# An antibody Fv against ribosomal protein bS16

A lysine on a β-strand stands out in this site, its charge met by acidic side chains from both the heavy chain (HC) and the light chain (LC) of the starting antibody Fv. It belongs to the target, small ribosomal subunit protein bS16 from the Microgenomates group. All structures and binding effects described here come from computation, not experiment.

Target sequence: MAVAIKLIRYGKKGQPSYRIVAIDKREKRNGPYIEKIGLYNPITSPPQLTINKERYDYWLMKGAELSEGMIKLKKQLNKSFIKQK

Starting Fv: VH: EVQLVESGGGLVQPGGSLRLSCVASGLTLSNYAMSWVRQAPGKGLEWVSAISGYDGRTYYSDSVKGRFTISRDSSMNTLYLQMDSLRVEDTAVYFCARAFSSGGRSYGITPDGFDYWGQGTLVTVSS VL: QSVVTQPPSVSAAPGQKVTISCSGGSFDAGLLEVSWYQQLPGTAPKLLIYDLDKRLSGIPDRFSGSKSGTSATLDITGLQTGDEADYYCGTQDFSKNIIVFGGGTKLTVL

The two are predicted to dock like this:
């Protein structure tokens, strides 16, 4: 079983928010995820993001792949971290 | 039919110990994240501790960390809370509760909510 | 640690509507993973609403969840004397692996 870390959309029309989940890569788009590890709300200013670091690191250590959405989100976070030094 | 039944509460002096049990029927405990939630008399709900499904990772509120230990016994289908170094402020009804996740497996301790609760067991810490 | 605030009490007559709010720390981040519980006197809590606005199977549609700004709300319409209970919201802090409940709201049906 191969695991991915993905964004899945939830929230009302016009008010998008996302769950960050660990999911079996072979599951359908809206299939059951393994566990919820974070939340992302892109429409606030600044956008809000919360990740359970322990579970995120655990799945990465187990070889989880980041979805395209997560790769883009991670790049945005890295830009912020560069400023903080 | 899912049932959760707590036991092991009672009267104990400060500094004492108790072990609470929560026996499950109609579900396999190790497939779910499980929590202890307490309620002091006349007060609100306070989350105490959780154990994740499958890998059994344990988590504690700051108020009990280092004094309480959550565990489970899969052969007995029973959740435990070992409470040591009890304080008067630990006086409460203690509930066990099952994690619920509508879009996923109920392994993680950050669920959509708790859909099954026991009836609670009273712990009174008094000199 | 985050504090989740609810009004301590609300009241209305049978047949009327009440709204109970839930606000505070984690909600200020706009991350509204909220559940609502009913606790009848002398009983365990009962899950009504999960994921902010989704009713658990078997819960009457006169119970509804929503948000207003950075607050979550529970609406109860067509109030019945059997609705007299304490109501709690619950949320999580993913970064700390903890669950946080609001302080509770006592509903009186007059």
């Amino acid at each position: 079983m191969a695991v991915a870390i993905k964004l899945i959309r939830y929230g009302k029309k016009g008010q998008p928010s996302y769950r960050i989940v660990a999911i079996d890569k072979r599951e359908k788009r809206n299939g059951p995820y393994i566990e919820k590890i974070g939340l992302y709300n892109p429409i606030t200013s600044p956008p809000q993001l919360t990740i359970n670091k322990e579970r995120y690191d655990y799945w990465l250590m187990k070889g989880a792949e980041l979805s395209e959405g997560m790769i883009k989100l991670k790049k945005q976070l890295n830009k912020s971290f560069i400023k903080q030094k | 039919e899912v049932q959760l039944v707590e036991s092991g509460g009672g009267l104990v002096q400060p500094g004492g110990s108790l072990r609470l049990s929560c026996v499950a029927s109609g579900l396999t405990l190790s497939n779910y994240a499980m929590s202890w939630v307490r309620q002091a008399p006349g007060k609100g709900l306070e989350w105490v501790s959780a154990i994740s499904g499958y890998d059994g990772r344990t988590y504690y509120s700051d108020s009990v960390k280092g004094r309480f230990t959550i565990s489970r016994d899969s052969s007995m289908n029973t959740l435990y809370l070992q409470m040591d170094s009890l304080r008067v402020e630990d006086t409460a009804v203690y509930f066990c509760a099952r994690a619920f996740s509508s879009g996923g497996r109920s392994y993680g301790i950050t669920p959509d909510g708790f859909d099954y609760w026991g009836q609670g067991t009273l712990v009174t810490v008094s000199s | 640690q985050s504090v989740v605030t609810q009004p301590p009490s609300v009241s209305a007559a049978p047949g009327q509507k009440v709204t109970i709010s839930c606000s505070g720390g984690s909600f200020d981040a706009g991350l509204l993973e909220v559940s609502w519980y009913q606790q009848l006197p002398g009983t365990a809590p009962k899950l009504l609403i999960y994921d902010l606005d989704k009713r658990l199977s078997g819960i009457p549609d006169r119970f509804s969840g929503s948000k207003s700004g950075t607050s979550a709300t529970l609406d109860i319409t067509g109030l019945q004397t059997g609705d007299e209970a304490d109501y709690y919201c619950g949320t999580q802090d993913f970064s700390k692996n903890i669950i946080v409940f609001g302080g509770g709201t006592k509903l009186t049906v007059l």

Numbering runs sequentially along each chain, without an antibody scheme. Binder residues carry HC or LC, and unprefixed residues are the target's. The lysine is Lys36, which forms a basic patch with Arg19. Each design modifies the best so far, the incumbent, and its changes are kept only if it takes over that place.

## The basic patch and the CDR-H2 edge

The first design combines LC p.Asp51Glu with LC p.Asp53Pro and is expected to leave affinity about the same. The longer LC Glu51 keeps the salt bridge to Arg19, adding packing against it and Tyr10 and a hydrogen bond to Tyr10. LC position 53 makes no lasting contact either way. The added contacts bring no evident net benefit.

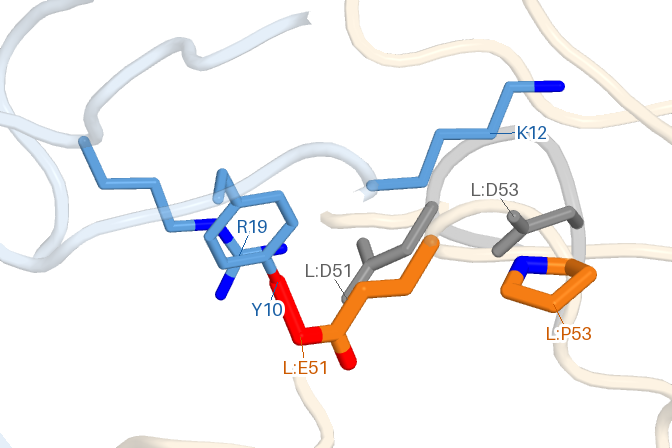
LC p.Asp51Glu and LC p.Asp53Pro are shown with Tyr10, Lys12 and Arg19, with old side chains gray, new ones orange and target residues blue. Each close-up shows one of several predicted models, with close polar atoms joined by dashes; the text goes by what most predictions agree on, which may be fewer bonds.

Together, HC p.Asp112Leu and LC p.Gly30Phe are expected to reduce affinity sharply. HC Asp112 in CDR-H3 pairs with Arg19 and Lys36, while the LC Gly30 backbone hydrogen-bonds to Asn41. The variant cannot be placed reliably. Leaving the basic patch facing a hydrocarbon is a plausible cost, though added bulk in CDR-L1 could also contribute.

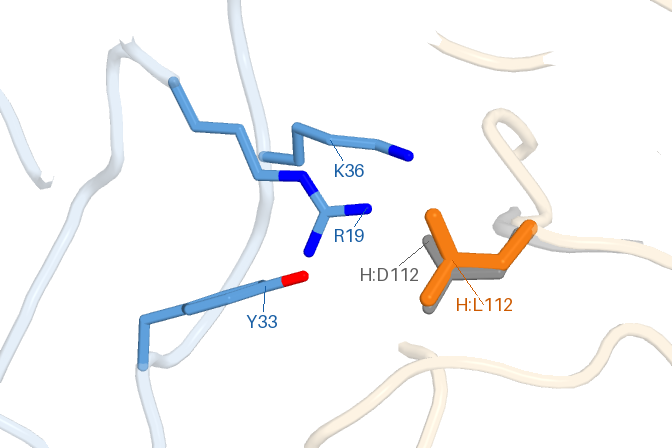
HC p.Asp112Leu is laid onto the incumbent's pose beside Arg19, Tyr33 and Lys36.

On its own, HC p.Tyr59Trp is expected to reduce affinity. The CDR-H2 tyrosine rests against Glu54 and hydrogen-bonds to it, whereas tryptophan yields no dependable binding mode. The larger indole probably cannot reproduce the geometry of the phenolic hydroxyl.

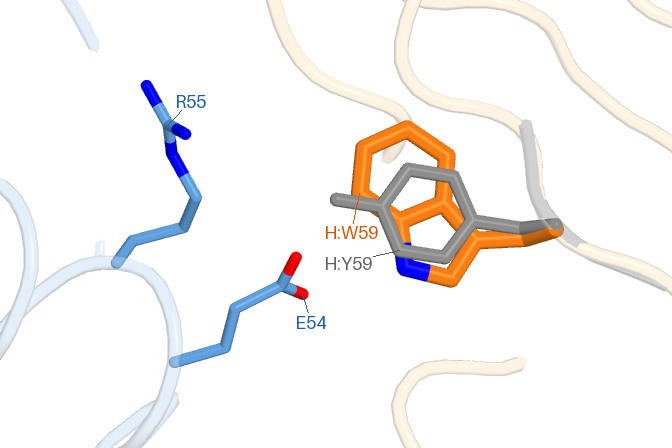
HC p.Tyr59Trp appears with Glu54 and Arg55.

## CDR-L1 beside Leu39 and Gln48

Little change in affinity is expected from LC p.Asp28Gly, LC p.Ala29Val and LC p.Ile98Ser. Of the original residues, only LC Ala29 steadily touches the target, at Gln48, and none of the replacements does. Elsewhere, LC Phe27 picks up Gln48 and HC Tyr54 meets Trp59, while HC Gly103 loses its backbone hydrogen bond to Tyr33. These shifts may simply cancel.

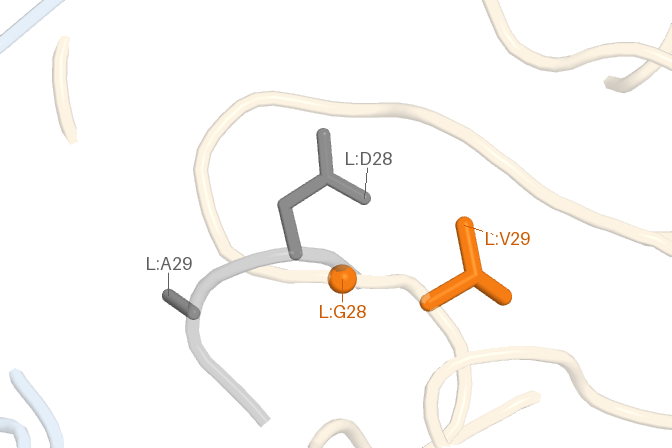
LC p.Asp28Gly and LC p.Ala29Val are shown with the old binder laid onto the new pose and no target residue near enough to draw.

LC p.Leu31Asp is expected to reduce affinity. The leucine lies against Leu39 and Gln48, and with aspartate the complex becomes uncertain. A carboxylate beside Leu39 would probably shed water without adequate compensation.

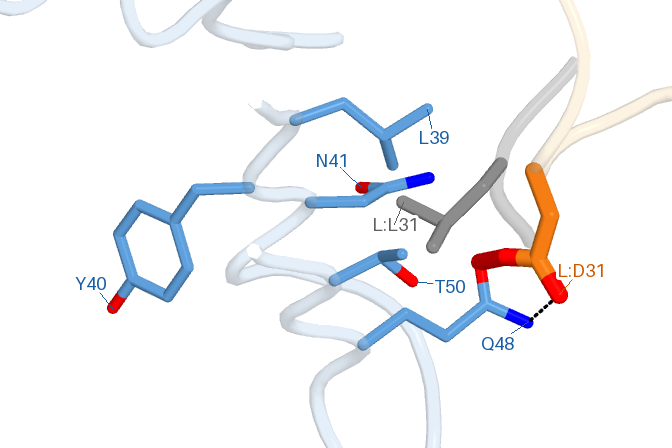
LC p.Leu31Asp is drawn with Leu39, Asn41 and Gln48.

With LC p.Leu31Gly, predicted affinity is essentially unchanged. Glycine gives up the contacts with Leu39 and Gln48, so the leucine's packing appears dispensable.

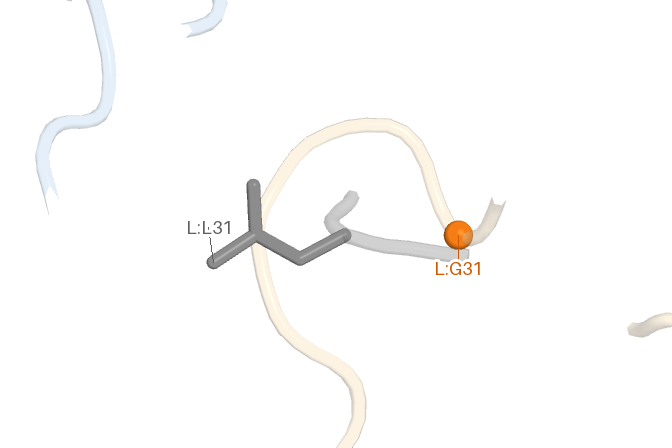
LC p.Leu31Gly is shown with the old binder laid onto the new pose, without any target residue close enough to draw.

At the same position, LC p.Leu31Lys is expected to reduce affinity. No reliable arrangement replaces the leucine's packing. Since glycine is tolerated while aspartate and lysine are not, the likely problem is charge of either sign near Leu39.

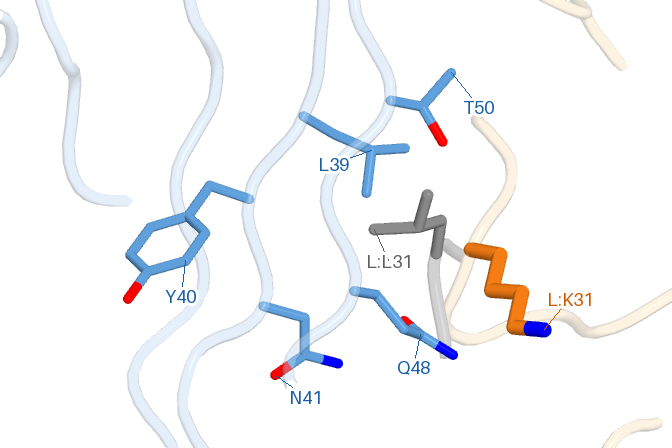
LC p.Leu31Lys appears with Leu39, Asn41 and Gln48.

## The central strand and the Tyr33 loop

A design carrying HC p.Asp55Asn, HC p.Gly104Arg and LC p.Phe94Tyr is expected to reduce affinity greatly. In the incumbent, HC Asp55 forms a salt bridge with Arg55, HC Gly104 grazes Pro32 and Tyr33, and LC Phe94 covers Lys36 through Leu39 and Thr50. The new contacts are uncertain. A lost charge pair, a crowded loop or a buried hydroxyl could each be responsible.

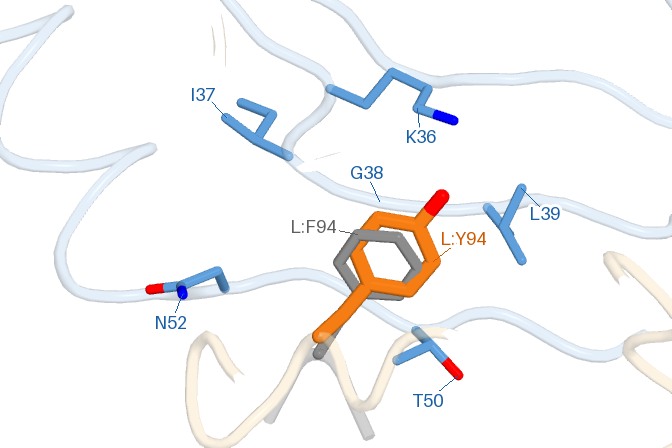
LC p.Phe94Tyr is shown with Lys36 through Leu39, Thr50 and Asn52.

Reduced affinity is expected from HC p.Arg105Glu, HC p.Tyr107Asp and LC p.Asp51Asn. Both original HC residues lean on Ile34, HC Arg105 also bonds to Tyr33 backbone to backbone, and LC Asp51 pairs with Arg19. The variant has no trustworthy placement. Acids would suit hydrophobic Ile34 poorly, and an amide cannot keep the salt bridge, but these effects cannot be separated.

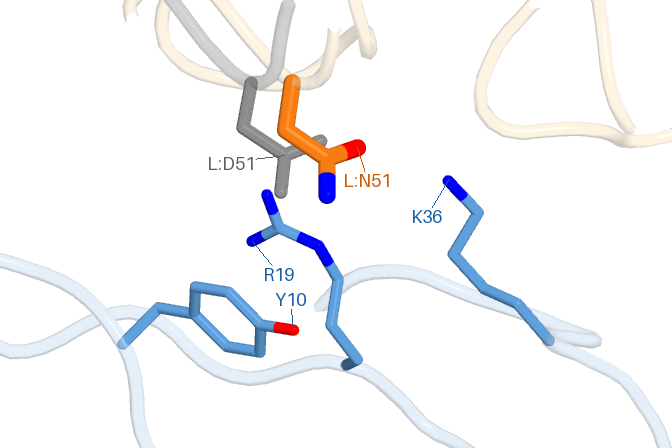
LC p.Asp51Asn is drawn with Tyr10, Arg19 and Lys36.

Combining HC p.Gly103Asn, HC p.Gly104Asp and LC p.Asp53Asn is expected to reduce affinity. The glycines run alongside Tyr33, with HC Gly103 bonded to its backbone, while LC Asp53 has no stable partner. The replacements may disturb the shape of CDR-H3, though the modelled complex is too uncertain to confirm it.

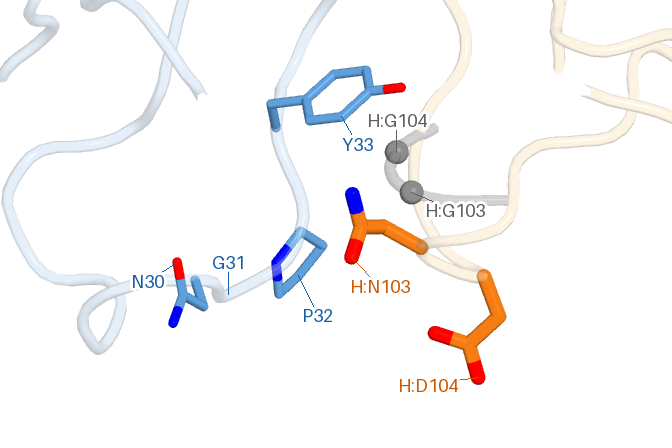
HC p.Gly103Asn and HC p.Gly104Asp appear with Asn30, Gly31, Pro32 and Tyr33.

## CDR-L3 between Glu35 and Arg55

The pair LC p.Leu32Pro and LC p.Asn97Tyr is expected to enhance affinity, and this design becomes the incumbent. Where LC Asn97 hydrogen-bonds to Asn52 and Glu54, tyrosine lays its ring against Asn52 and Arg55 and hydrogen-bonds to Glu35 and the Lys36 backbone. LC Pro32 firms up a marginal contact with Tyr10.

The heavy chain adjusts too. HC Tyr54 settles against Ile34 and Trp59, and HC Gly108 gains a backbone hydrogen bond with Ile34, while HC Gly103 and HC Arg105 lose theirs with Tyr33.

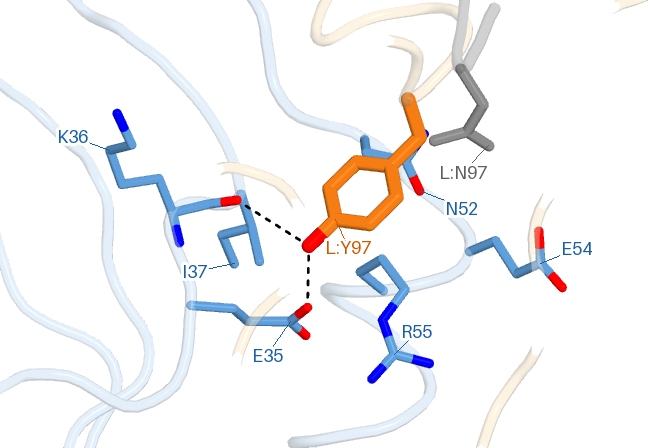
LC p.Asn97Tyr is shown with Glu35, Lys36, Asn52, Glu54 and Arg55.

Next, LC p.Tyr97Thr is expected to reduce affinity. Threonine hydrogen-bonds to Asn52 but gives up Glu35, Lys36 and Arg55. LC Ser95 also loses its backbone bond to Asn52, although LC Leu31 gains contact with Tyr10. This single change supports the value of tyrosine itself, probably because it offers both a packing surface and a hydroxyl that reaches the strand.

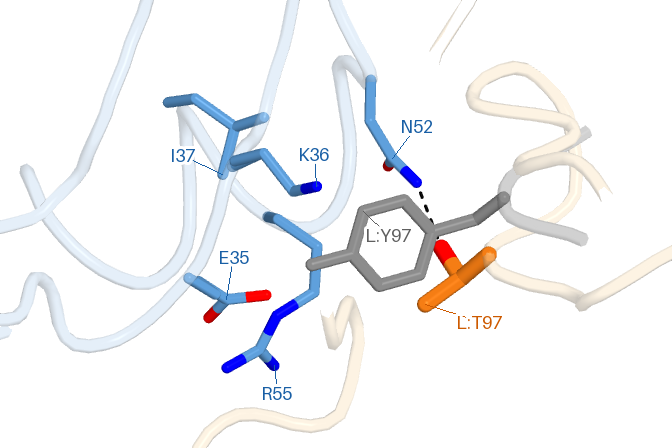
LC p.Tyr97Thr is drawn with Glu35, Lys36, Asn52 and Arg55.

## CDR-H3 from Asn30 to Lys36

HC p.Gly103Arg, LC p.Phe27Asn and LC p.Pro32Leu together are expected to enhance affinity, and all are carried forward. HC Gly103 has no steady partner by now, whereas arginine stretches across Ile8, Asn30, Gly31 and Tyr33 and hydrogen-bonds to the Gly31 backbone. LC Asn27 and the restored LC Leu32 only brush the target. The arginine therefore looks the likeliest contributor, though it is not isolated.

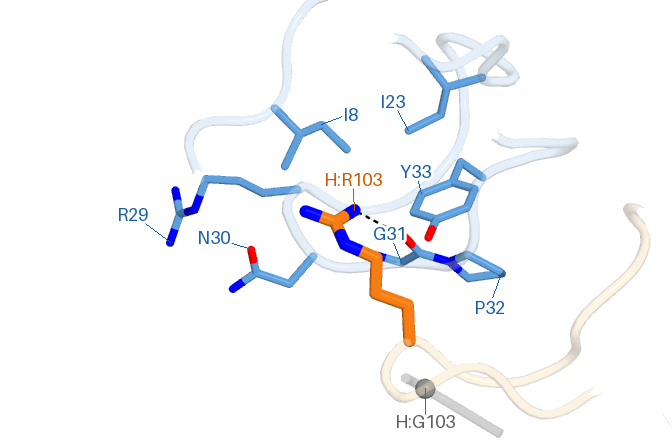
HC p.Gly103Arg appears with Ile8, Asn30, Gly31 and Tyr33.

A design with HC p.Arg103Gly, LC p.Asn27Phe and LC p.Ala29Leu is expected to reduce affinity. Glycine merely skims the loop that arginine covers, and HC Asp112 loses a hydrogen bond to Tyr33. Both LC positions lose their faint contacts around Gln48. This fits a role for the arginine, but CDR-L1 again changes alongside it.

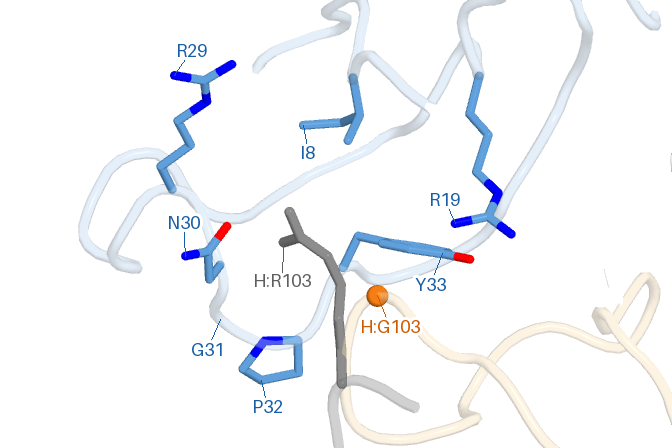
HC p.Arg103Gly is shown with Ile8, Arg19 and Arg29 through Tyr33.

A large reduction in affinity is expected from HC p.Arg103Leu, LC p.Ala29Gln and LC p.Lys96Asn. Leucine retains only the packing with Tyr33, and its side chain cannot donate a hydrogen bond to Gly31. LC Gln29 rests on Thr44 and Gln48, and LC position 96 stays marginal at Asn52. HC Pro111 and LC Tyr97 both lose hydrogen bonds to Lys36, so the cost may extend to the central strand.

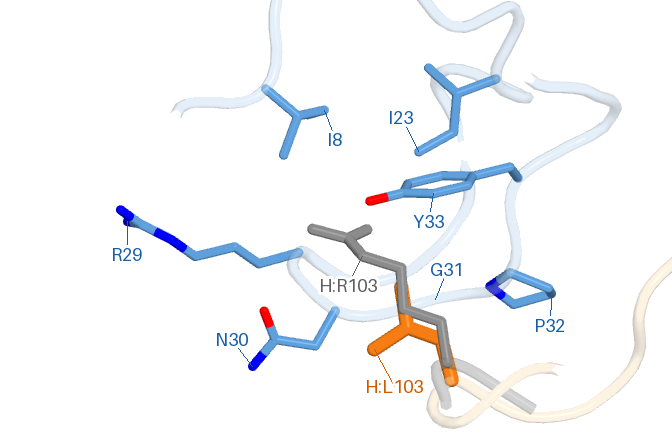
HC p.Arg103Leu is drawn with Ile8, Asn30, Gly31 and Tyr33.

The single change HC p.Arg105Lys is expected to enhance affinity and gives a new incumbent. Either residue only grazes Pro32, and the contact gained lies elsewhere, between LC Ala29 and Thr44. The local contacts do not explain this result.

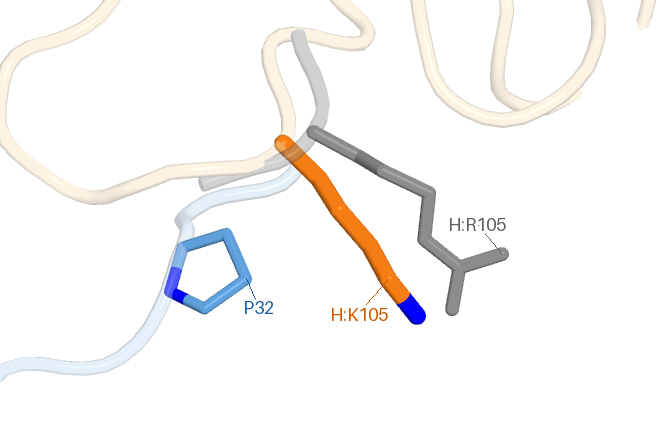
HC p.Arg105Lys appears beside Pro32.

Pairing HC p.Gly108Asp with LC p.Leu31Gln is expected to reduce affinity. Aspartate trades the glycine's backbone bond with Ile34 for packing against Tyr33 and Glu35 and a bond to the Lys36 backbone. LC Gln31 gains contact with Leu39. Meanwhile HC Thr110 loses its bond to Lys36, LC Ser95 its bond to Asn52, and LC Leu32 its packing with Asn41. Disturbed backbone pairing and an acid beside Glu35 are plausible causes, although the glutamine may share the blame.

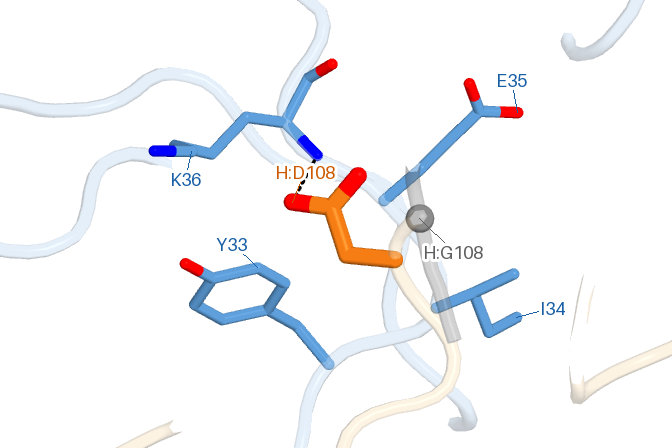
HC p.Gly108Asp is shown with Tyr33, Ile34, Glu35 and Lys36.

## The whole interface

The best design carries HC p.Gly103Arg, HC p.Arg105Lys, LC p.Phe27Asn and LC p.Asn97Tyr. Together these are expected to enhance affinity greatly over the start, and the interface is modelled with confidence.

Final Fv: VH: EVQLVESGGGLVQPGGSLRLSCVASGLTLSNYAMSWVRQAPGKGLEWVSAISGYDGRTYYSDSVKGRFTISRDSSMNTLYLQMDSLRVEDTAVYFCARAFSSRGKSYGITPDGFDYWGQGTLVTVSS VL: QSVVTQPPSVSAAPGQKVTISCSGGSNDAGLLEVSWYQQLPGTAPKLLIYDLDKRLSGIPDRFSGSKSGTSATLDITGLQTGDEADYYCGTQDFSKYIIVFGGGTKLTVL

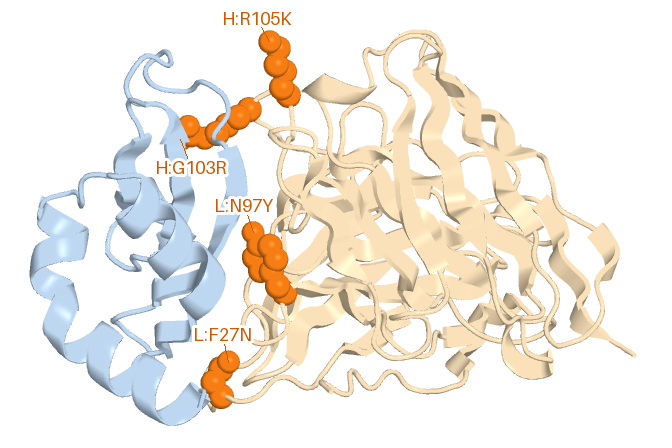
The final complex has the target in pale blue, the binder in pale orange and side chains that differ from the start as orange spheres.

The predictions favor carboxylates at HC 112, LC 33 and LC 51 around the Arg19 and Lys36 patch. Aromatics line the strand, with HC Tyr54 and HC Tyr107 on Ile34 and LC Phe94 over Lys36 through Leu39, although none of these acids or rings is tested alone. Single changes support tyrosine at LC 97, tyrosine over tryptophan at HC 59, and lysine over arginine at HC 105. Combined changes suggest a long hydrogen-bond donor, arginine, at HC 103 and glycine at HC 108 for backbone pairing.

The predictions argue against charge at LC 31 and a short side chain at LC 97. More tentatively, they disfavor stripping acids from around the basic patch or adding them to CDR-H3 where it follows Pro32 through Glu35.